Biochemist: A leucine on one of the target's helices touches three side chains of the starting nanobody at once. The target is a MazG-like nucleotide pyrophosphohydrolase family protein from Pseudomonadota.

Its sequence is: MSGFEDFAGQAQQLEREIARWGLVLGIDWDDSAQVAQLAREAIECHMDRENPECTSKDPKTRARIELFGLAQLMLTVMTESANEGIHTHGGPAWKALGRALYEESANRGERA

The starting nanobody is: DVQLVESGGGLVQPGGSLRLSCAASGFTSDIQRMGWFRQAPGKEREFIGAISLLAGVKYYAVSEKGRFTISRDNSKNTLYLQMNSLRPEDTAVYYCAASESLALDTGAETWDYWGQGTLVTVSS

Backbone model:
Amino acid sequence: MSGFEDFAGQAQQLEREIARWGLVLGIDWDDSAQVAQLAREAIECHMDRENPECTSKDPKTRARIELFGLAQLMLTVMTESANEGIHTHGGPAWKALGRALYEESANRGERA
Amino acid sequence: DVQLVESGGGLVQPGGSLRLSCAASGFTSDIQRMGWFRQAPGKEREFIGAISLLAGVKYYAVSEKGRFTISRDNSKNTLYLQMNSLRPEDTAVYYCAASESLALDTGAETWDYWGQGTLVTVSS
Repeated sequence: MSGFEDFAGQAQQLEREIARWGLVLGIDWDDSAQVAQLAREAIECHMDRENPECTSKDPKTRARIELFGLAQLMLTVMTESANEGIHTHGGPAWKALGRALYEESANRGERA
Repeated sequence: DVQLVESGGGLVQPGGSLRLSCAASGFTSDIQRMGWFRQAPGKEREFIGAISLLAGVKYYAVSEKGRFTISRDNSKNTLYLQMNSLRPEDTAVYYCAASESLALDTGAETWDYWGQGTLVTVSS
């Protein structure tokens, strides 16, 4: 079995998890300022893994860390789908989060 | 109790291939990722690659792209590492690890459970 043949299923599972963690955080995906702040916090915890606030098992802290991971997983699916010539779409939460993470990384000079 | 047991290590000639296995038991629904690390003499543990149990998405350290492949047998809760085109610098103890986080952190300190390791020696 190849995961590459089920890109739509993978994207759907990842979209549901991104949306679920947004509910934990109380995120309005249409509020670009909220989503930008979430992206900033997620990147900060990714960059400073030794920060005690980023190693907490508290659901809100975990949600910020998990969202960075979920976005990376979704980008992996999108890249592999495109390489196979398959059109795969994420949902509203992914589109908001992915854009915000990309923009925040560019502001920091990490991913130009 | 979560337990990870690696096997399949041994002596192999340069250019050869080897398949490592990691048998997992005692997993709870909290386990989100399984992965492979290695530790060469005198070095820190180095991330190789992992699979997210959610959606089955795989990711790898950039340096290992193309030679190593991770796969998982869902029915047996076993993680595999296929290593091809082995070189002497691949000589290391290889560790299976598991994490309760979906974050794609590659640092060993962010992984919660570890096996005891299996030695791979690449030498003529």

How do they meet?

Structural biologist: That leucine is Leu73, contacted by binder Ser52, Val57 and Leu104, numbering each chain sequentially rather than by an antibody scheme. The binder's CDR2 loop also reaches target Gln10, Gln13, Leu14 and Glu17, while CDR3 runs along the helix carrying Leu73. Every structure and outcome here is computed, and none comes from an assay. Each step mutates the baseline, the best binder so far.

Biochemist: The first step combines A55N, S101N and A103V. Ala55 rests against target Gln10 and Gln13, with a backbone hydrogen bond to Gln10. Ser101 and the Ala103 backbone bond to target Glu66, and Ala103 touches Ile65. Do these mutations improve binding?

Structural biologist: No, predicted binding is worse, so the baseline stays. No reliable pose emerges. Larger side chains may crowd these close contacts, but the three effects cannot be separated.

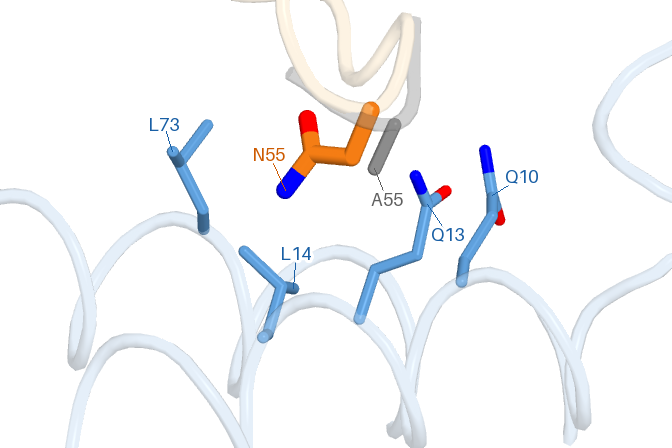
A55N on the baseline pose, with the old side chain gray, the new one orange, and target Gln10, Gln13 and Leu14 blue. Only one of the repeated predictions is pictured each time, with dashes for its possible hydrogen bonds; the text counts only contacts that most of the models share.

Biochemist: Binder Leu104 lies against target Gly69, Gln72 and Leu73. What's the verdict on L104V?

Structural biologist: Favorable: predicted binding is stronger, and this becomes the baseline. Valine gives up Gly69, keeps the other two contacts and adds a backbone hydrogen bond to Gln72. Leucine's shape may have hindered that backbone approach.

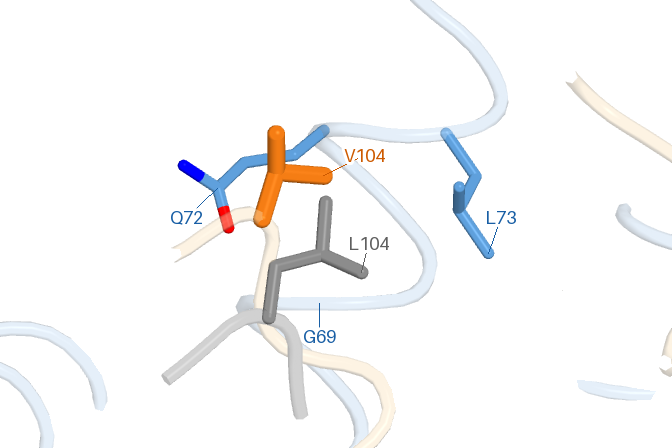
L104V beside target Gly69, Gln72 and Leu73.

Biochemist: Binder Ser101 now only grazes target Arg49 and Glu66. Does S101A do anything at all?

Structural biologist: Yes, it greatly weakens predicted binding and leaves the pose uncertain. Such faint contacts don't explain the loss, though the hydroxyl might help shape CDR3.

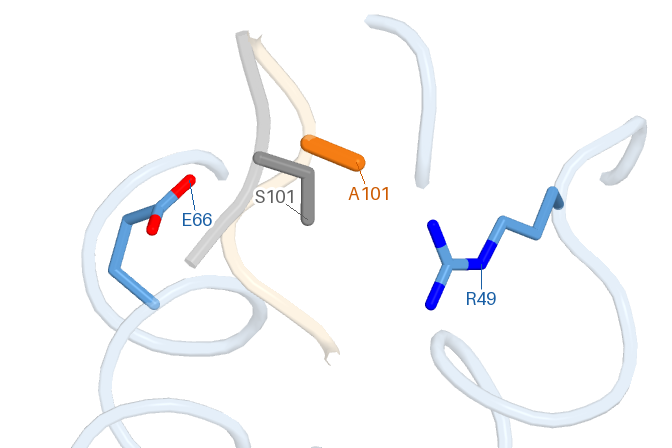
S101A on the baseline pose, near target Arg49 and Glu66.

Biochemist: Binder Val104 contacts target Gln72 and Leu73. What's the outcome of V104M?

Structural biologist: A predicted improvement, which carries forward. Methionine keeps both partners and the backbone bond to Gln72, so the contacts offer no clear explanation. Its flexible, unbranched chain may simply fit the helix surface better.

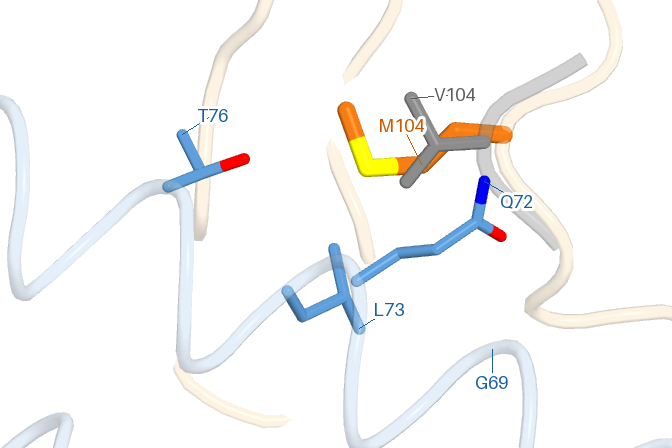
V104M beside target Gln72, Leu73 and Thr76.

Biochemist: Binder Ser52 sits against target Leu73. Is the S52Y version a better binder than the baseline?

Structural biologist: No, it's predicted to be far poorer, with no dependable placement. An aromatic ring probably cannot fit where serine tucks against the helix.

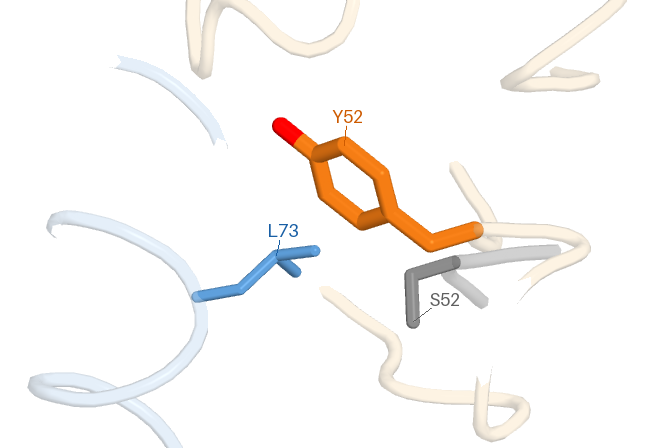
S52Y beside target Leu73.

Biochemist: Next come D30Y, V57M and E100Y. Asp30 has no steady partner, Val57 meets target Leu73, Thr76 and Val77, and the Glu100 backbone bonds to target Arg62. Does the combination improve binding?

Structural biologist: No, computed binding is much worse, and the pose is unresolved. Methionine might overfill valine's space, or removing two negative charges might matter, but no mutation is tested alone.

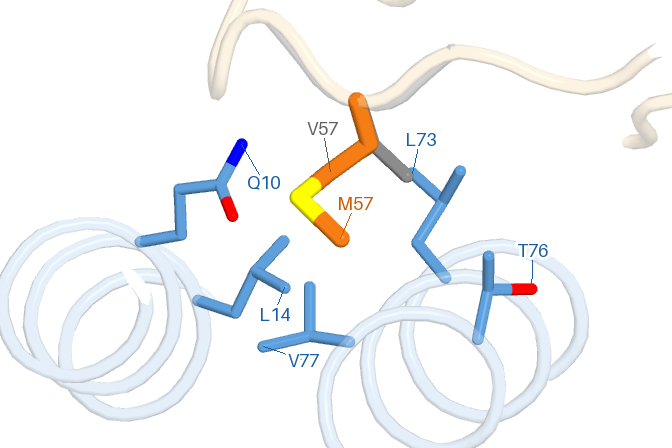
V57M on the baseline pose, near target Leu73, Thr76 and Val77.

Biochemist: Binder Leu54 leans on target Leu14 and Glu17, Gly56 skims target Gln10, and Ser101 brushes target Arg49, Ile65 and Glu66. What's the verdict on L54I, G56R and S101D together?

Structural biologist: Unfavorable: far weaker predicted binding, without a trustworthy pose. Altered branching, a bulky replacement for glycine and a new negative charge could each contribute.

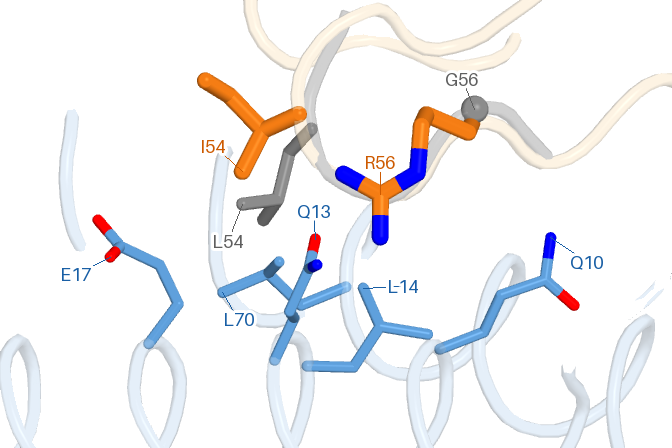
L54I and G56R on the baseline pose, near target Gln10, Leu14 and Glu17.

Biochemist: With serine making those same light contacts, does S101D do anything by itself?

Structural biologist: Yes, it sharply weakens modelled binding, again with no settled pose. It could account for the previous loss, though that doesn't clear the other mutations. Repulsion from target Glu66 is possible, but alanine fails too, suggesting a need for serine itself.

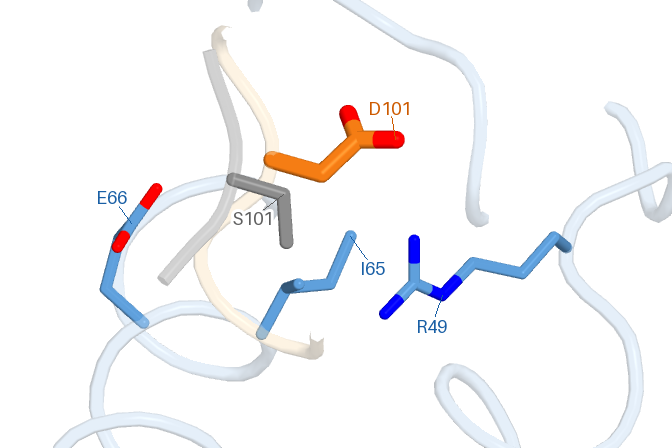
S101D on the baseline pose, near target Arg49, Ile65 and Glu66.

Biochemist: Binder Val57 nestles among target Leu73, Thr76 and Val77. What's the outcome of V57L?

Structural biologist: A large predicted reduction, and the binder cannot be placed reliably. Both residues are hydrophobic, so this patch probably selects for valine's compact shape.

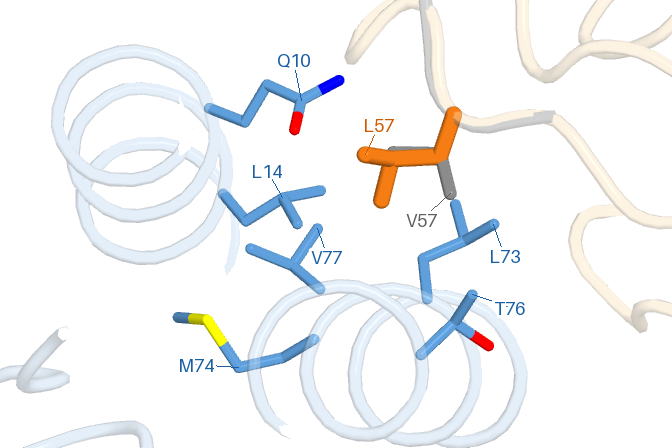
V57L on the baseline pose, near target Leu73, Thr76 and Val77.

Biochemist: Consider A55R, G56E and K58H. Ala55 touches target Gln10, Gln13 and Leu14, bonding to both glutamines through its backbone. Gly56 grazes target Gln10, and Lys58 just reaches target Glu5, Thr76 and Glu80. Is this version the better binder?

Structural biologist: No, it's expected to be much poorer, and its contacts are uncertain. Two long, charged side chains may disrupt a closely fitting turn, although K58H could share the blame.

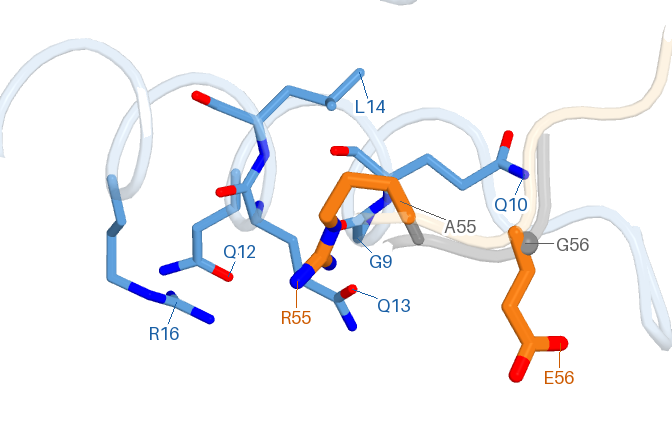
A55R and G56E on the baseline pose, near target Gln10, Gln13 and Leu14.

Biochemist: Binder Ala103 now makes only glancing contact with target His46, Arg49, Gly69 and Gln72. Does A103Y improve binding?

Structural biologist: Yes, in the prediction, and it joins the baseline. Tyrosine lies against target His46, Arg49, Ile65 and Phe68. The ring seems to fill space that alanine leaves empty, outweighing the loss of binder Leu102's backbone bond to target Glu66.

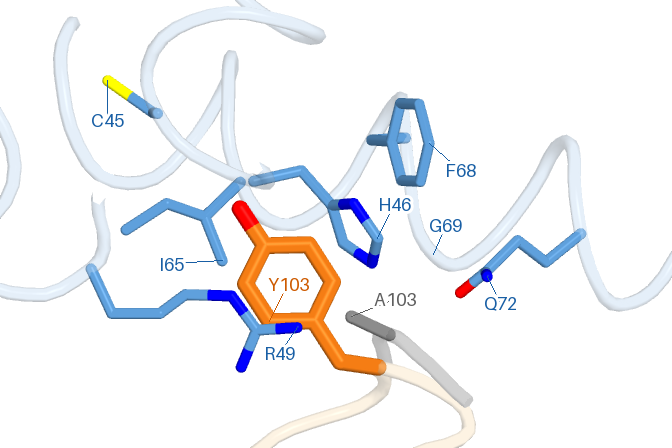
A103Y among target His46, Arg49, Ile65 and Phe68.

Biochemist: Binder Leu54 still rests on target Leu14 and Glu17. What's the verdict on L54H?

Structural biologist: Unfavorable: computed binding is far weaker, with no clear pose. A flat, polar ring is probably a poor partner for Leu14 and the carbon stem of Glu17.

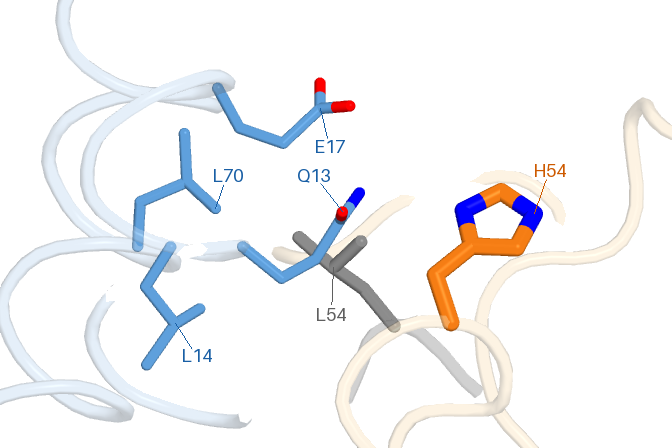
L54H beside target Gln13, Leu14 and Glu17.

Biochemist: Binder Asp105 forms a salt bridge with target Arg49. Does D105R do anything to binding?

Structural biologist: Yes, it's predicted to weaken it. The new arginine touches Arg49 and bonds to its backbone, but the salt bridge is gone. Binder Tyr103 loses its packing against target His46 and Arg49 while gaining a bond to the target's Cys45 backbone, and binder Ser101 and Leu102 regain bonds to target Glu66. Apparently these extra hydrogen bonds don't repay the lost charge pairing and packing.

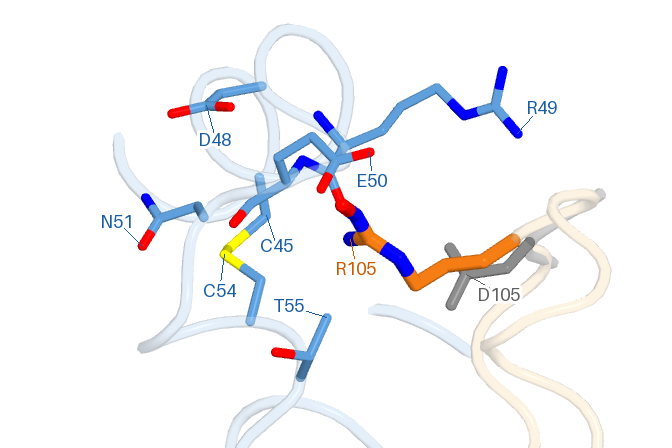
D105R near target Cys45 and Arg49, with the old binder laid onto the new pose.

Biochemist: Now take L54Y, L102D and Y103V. On the target, Leu54 meets Leu14 and Glu17; Leu102 covers Gly69, Leu70 and Leu73; and Tyr103 contacts His46, Arg49, Ile65 and Phe68. What's the outcome?

Structural biologist: A steep reduction in predicted binding, with no convincing pose. Burying a charge against leucines is likely costly, but crowding at position 54 or losing the ring at 103 could also be responsible.

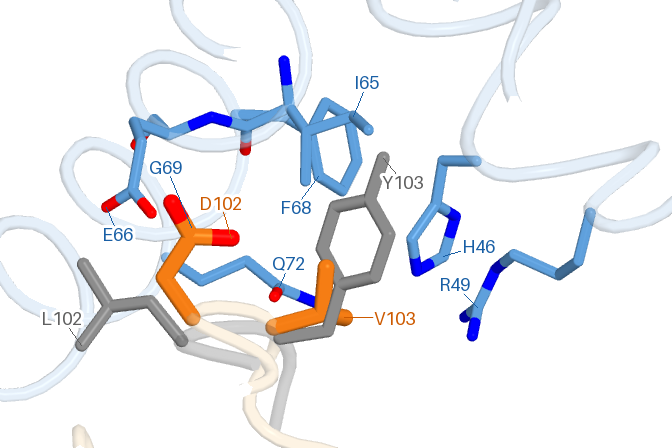
Y103V and L102D on the baseline pose, near target His46, Ile65, Phe68 and Gly69.

Biochemist: Binder Val57 still touches target Leu73, Thr76 and Val77. With tyrosine at binder position 103, is the V57L version better than the baseline?

Structural biologist: No, it's again predicted to be far poorer, and its placement is doubtful. The change in CDR3 doesn't appear to relax the fit required of CDR2.

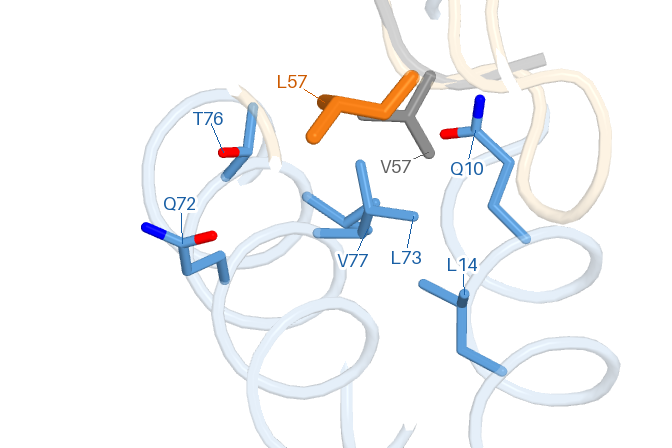
V57L on the baseline pose, beside target Gln72, Leu73, Thr76 and Val77.

Biochemist: Binder Gly56 now makes a backbone hydrogen bond to target Gln10. Does G56Y improve binding?

Structural biologist: No, modelled binding is much worse, and no firm pose appears. Glycine permits backbone angles that other residues resist, and this turn may need them. That would also fit the combinations containing G56R and G56E.

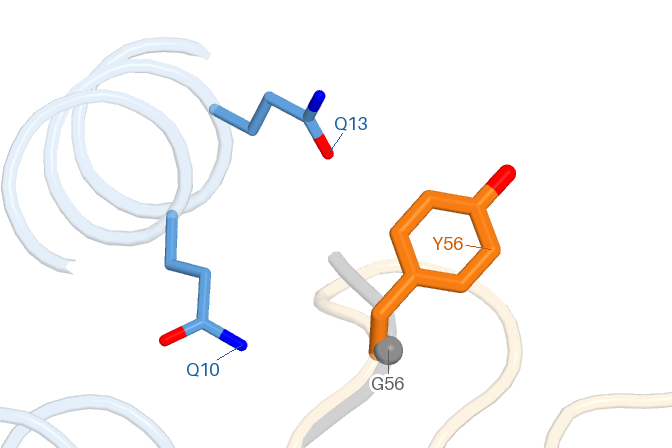
G56Y on the baseline pose, near target Gln10 and Gln13.

Biochemist: Binder Tyr103 spans target His46, Arg49, Ile65 and Phe68. What's the verdict on Y103L?

Structural biologist: Unfavorable: predicted binding is weaker, so tyrosine stays. Leucine keeps Ile65 and Phe68 but misses His46 and Arg49. Binder Leu102 recovers its backbone bond to target Glu66, yet the ring's wider reach seems worth more.

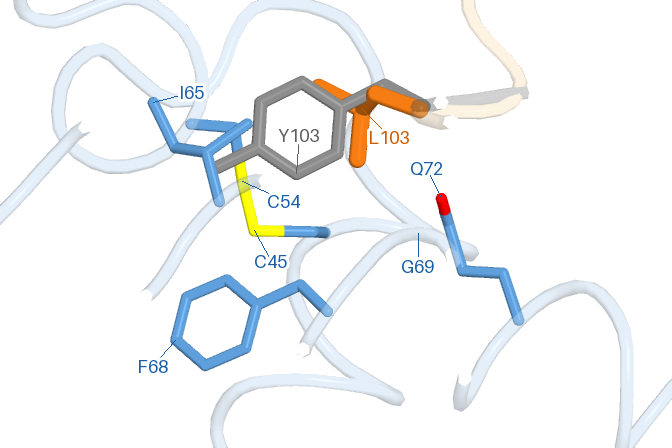
Y103L near target Ile65 and Phe68, with the old binder laid onto the new pose.

Biochemist: Binder Ser52 presses on target Leu73, Tyr59 only skims it, and Leu102 covers it along with target Gly69 and Leu70. Do S52Y, Y59R and L102A together do anything?

Structural biologist: Yes, they greatly weaken predicted binding and leave the interface undefined. S52Y alone causes a large loss on an earlier baseline, so this says little about the other two, though alanine would presumably cover less of the helix.

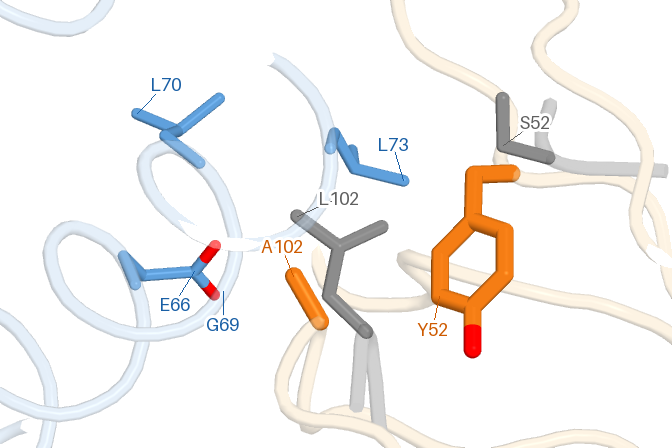
L102A and S52Y beside target Gly69, Leu70 and Leu73.

Biochemist: What's the outcome of Q32K, L102Y and M104V? Gln32 brushes target Arg62 and Glu66, and Leu102 sits on target Gly69, Leu70 and Leu73. Met104 touches target Gln72 and Leu73, with a backbone bond to Gln72.

Structural biologist: A predicted improvement, and all three are kept. Tyr102 retains leucine's partners and adds Glu66, Lys32 only grazes Glu66, and Val104 preserves methionine's contacts. Binder Glu100 also gains a backbone bond to target Arg62. Target Gly69, lacking a side chain, may leave room for the broad ring, but no single mutation can take the credit. In particular, this doesn't show that valine beats methionine.

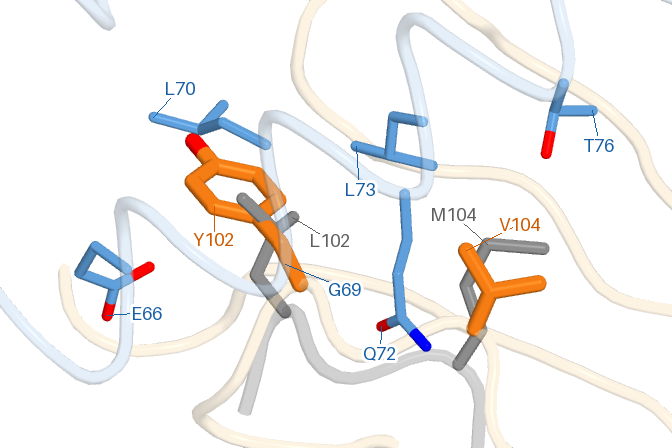
L102Y and M104V beside target Glu66, Gly69, Leu70, Gln72 and Leu73.

Biochemist: Which design ranks best overall?

Structural biologist: That one, which is predicted to bind far better than the start and has a confidently modelled interface. Its net mutations are Q32K, L102Y, A103Y and L104V.

Its sequence is: DVQLVESGGGLVQPGGSLRLSCAASGFTSDIKRMGWFRQAPGKEREFIGAISLLAGVKYYAVSEKGRFTISRDNSKNTLYLQMNSLRPEDTAVYYCAASESYYVDTGAETWDYWGQGTLVTVSS

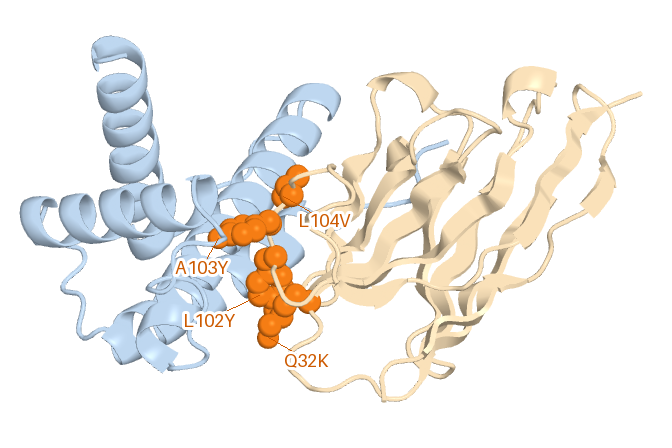
The whole final complex, with the target pale blue, the binder pale orange and side chains that differ from the start as orange spheres.

Biochemist: So what does this target want from a binder?

Structural biologist: In CDR2, the predictions favor a close, compact fit. That means small Ser52 against target Leu73, aliphatic Leu54 against target Leu14 and Glu17, tiny Ala55 and Gly56 with their backbones bonded to target Gln10, and Val57 against target Leu73, Thr76 and Val77.

In CDR3 they allow more bulk. The clearest case is aromatic Tyr103, reaching target His46, Arg49, Ile65 and Phe68. Position 102 takes leucine or tyrosine over target Gly69 and Leu70, and position 104 takes methionine or valine beside target Gln72. Acidic Glu100 and Asp105 pair with target Lys57 and Arg49, respectively.

The predictions argue against enlarging the small CDR2 residues, putting a polar ring at 54, reversing the charge at 105, or replacing Ser101, however slight its contacts look.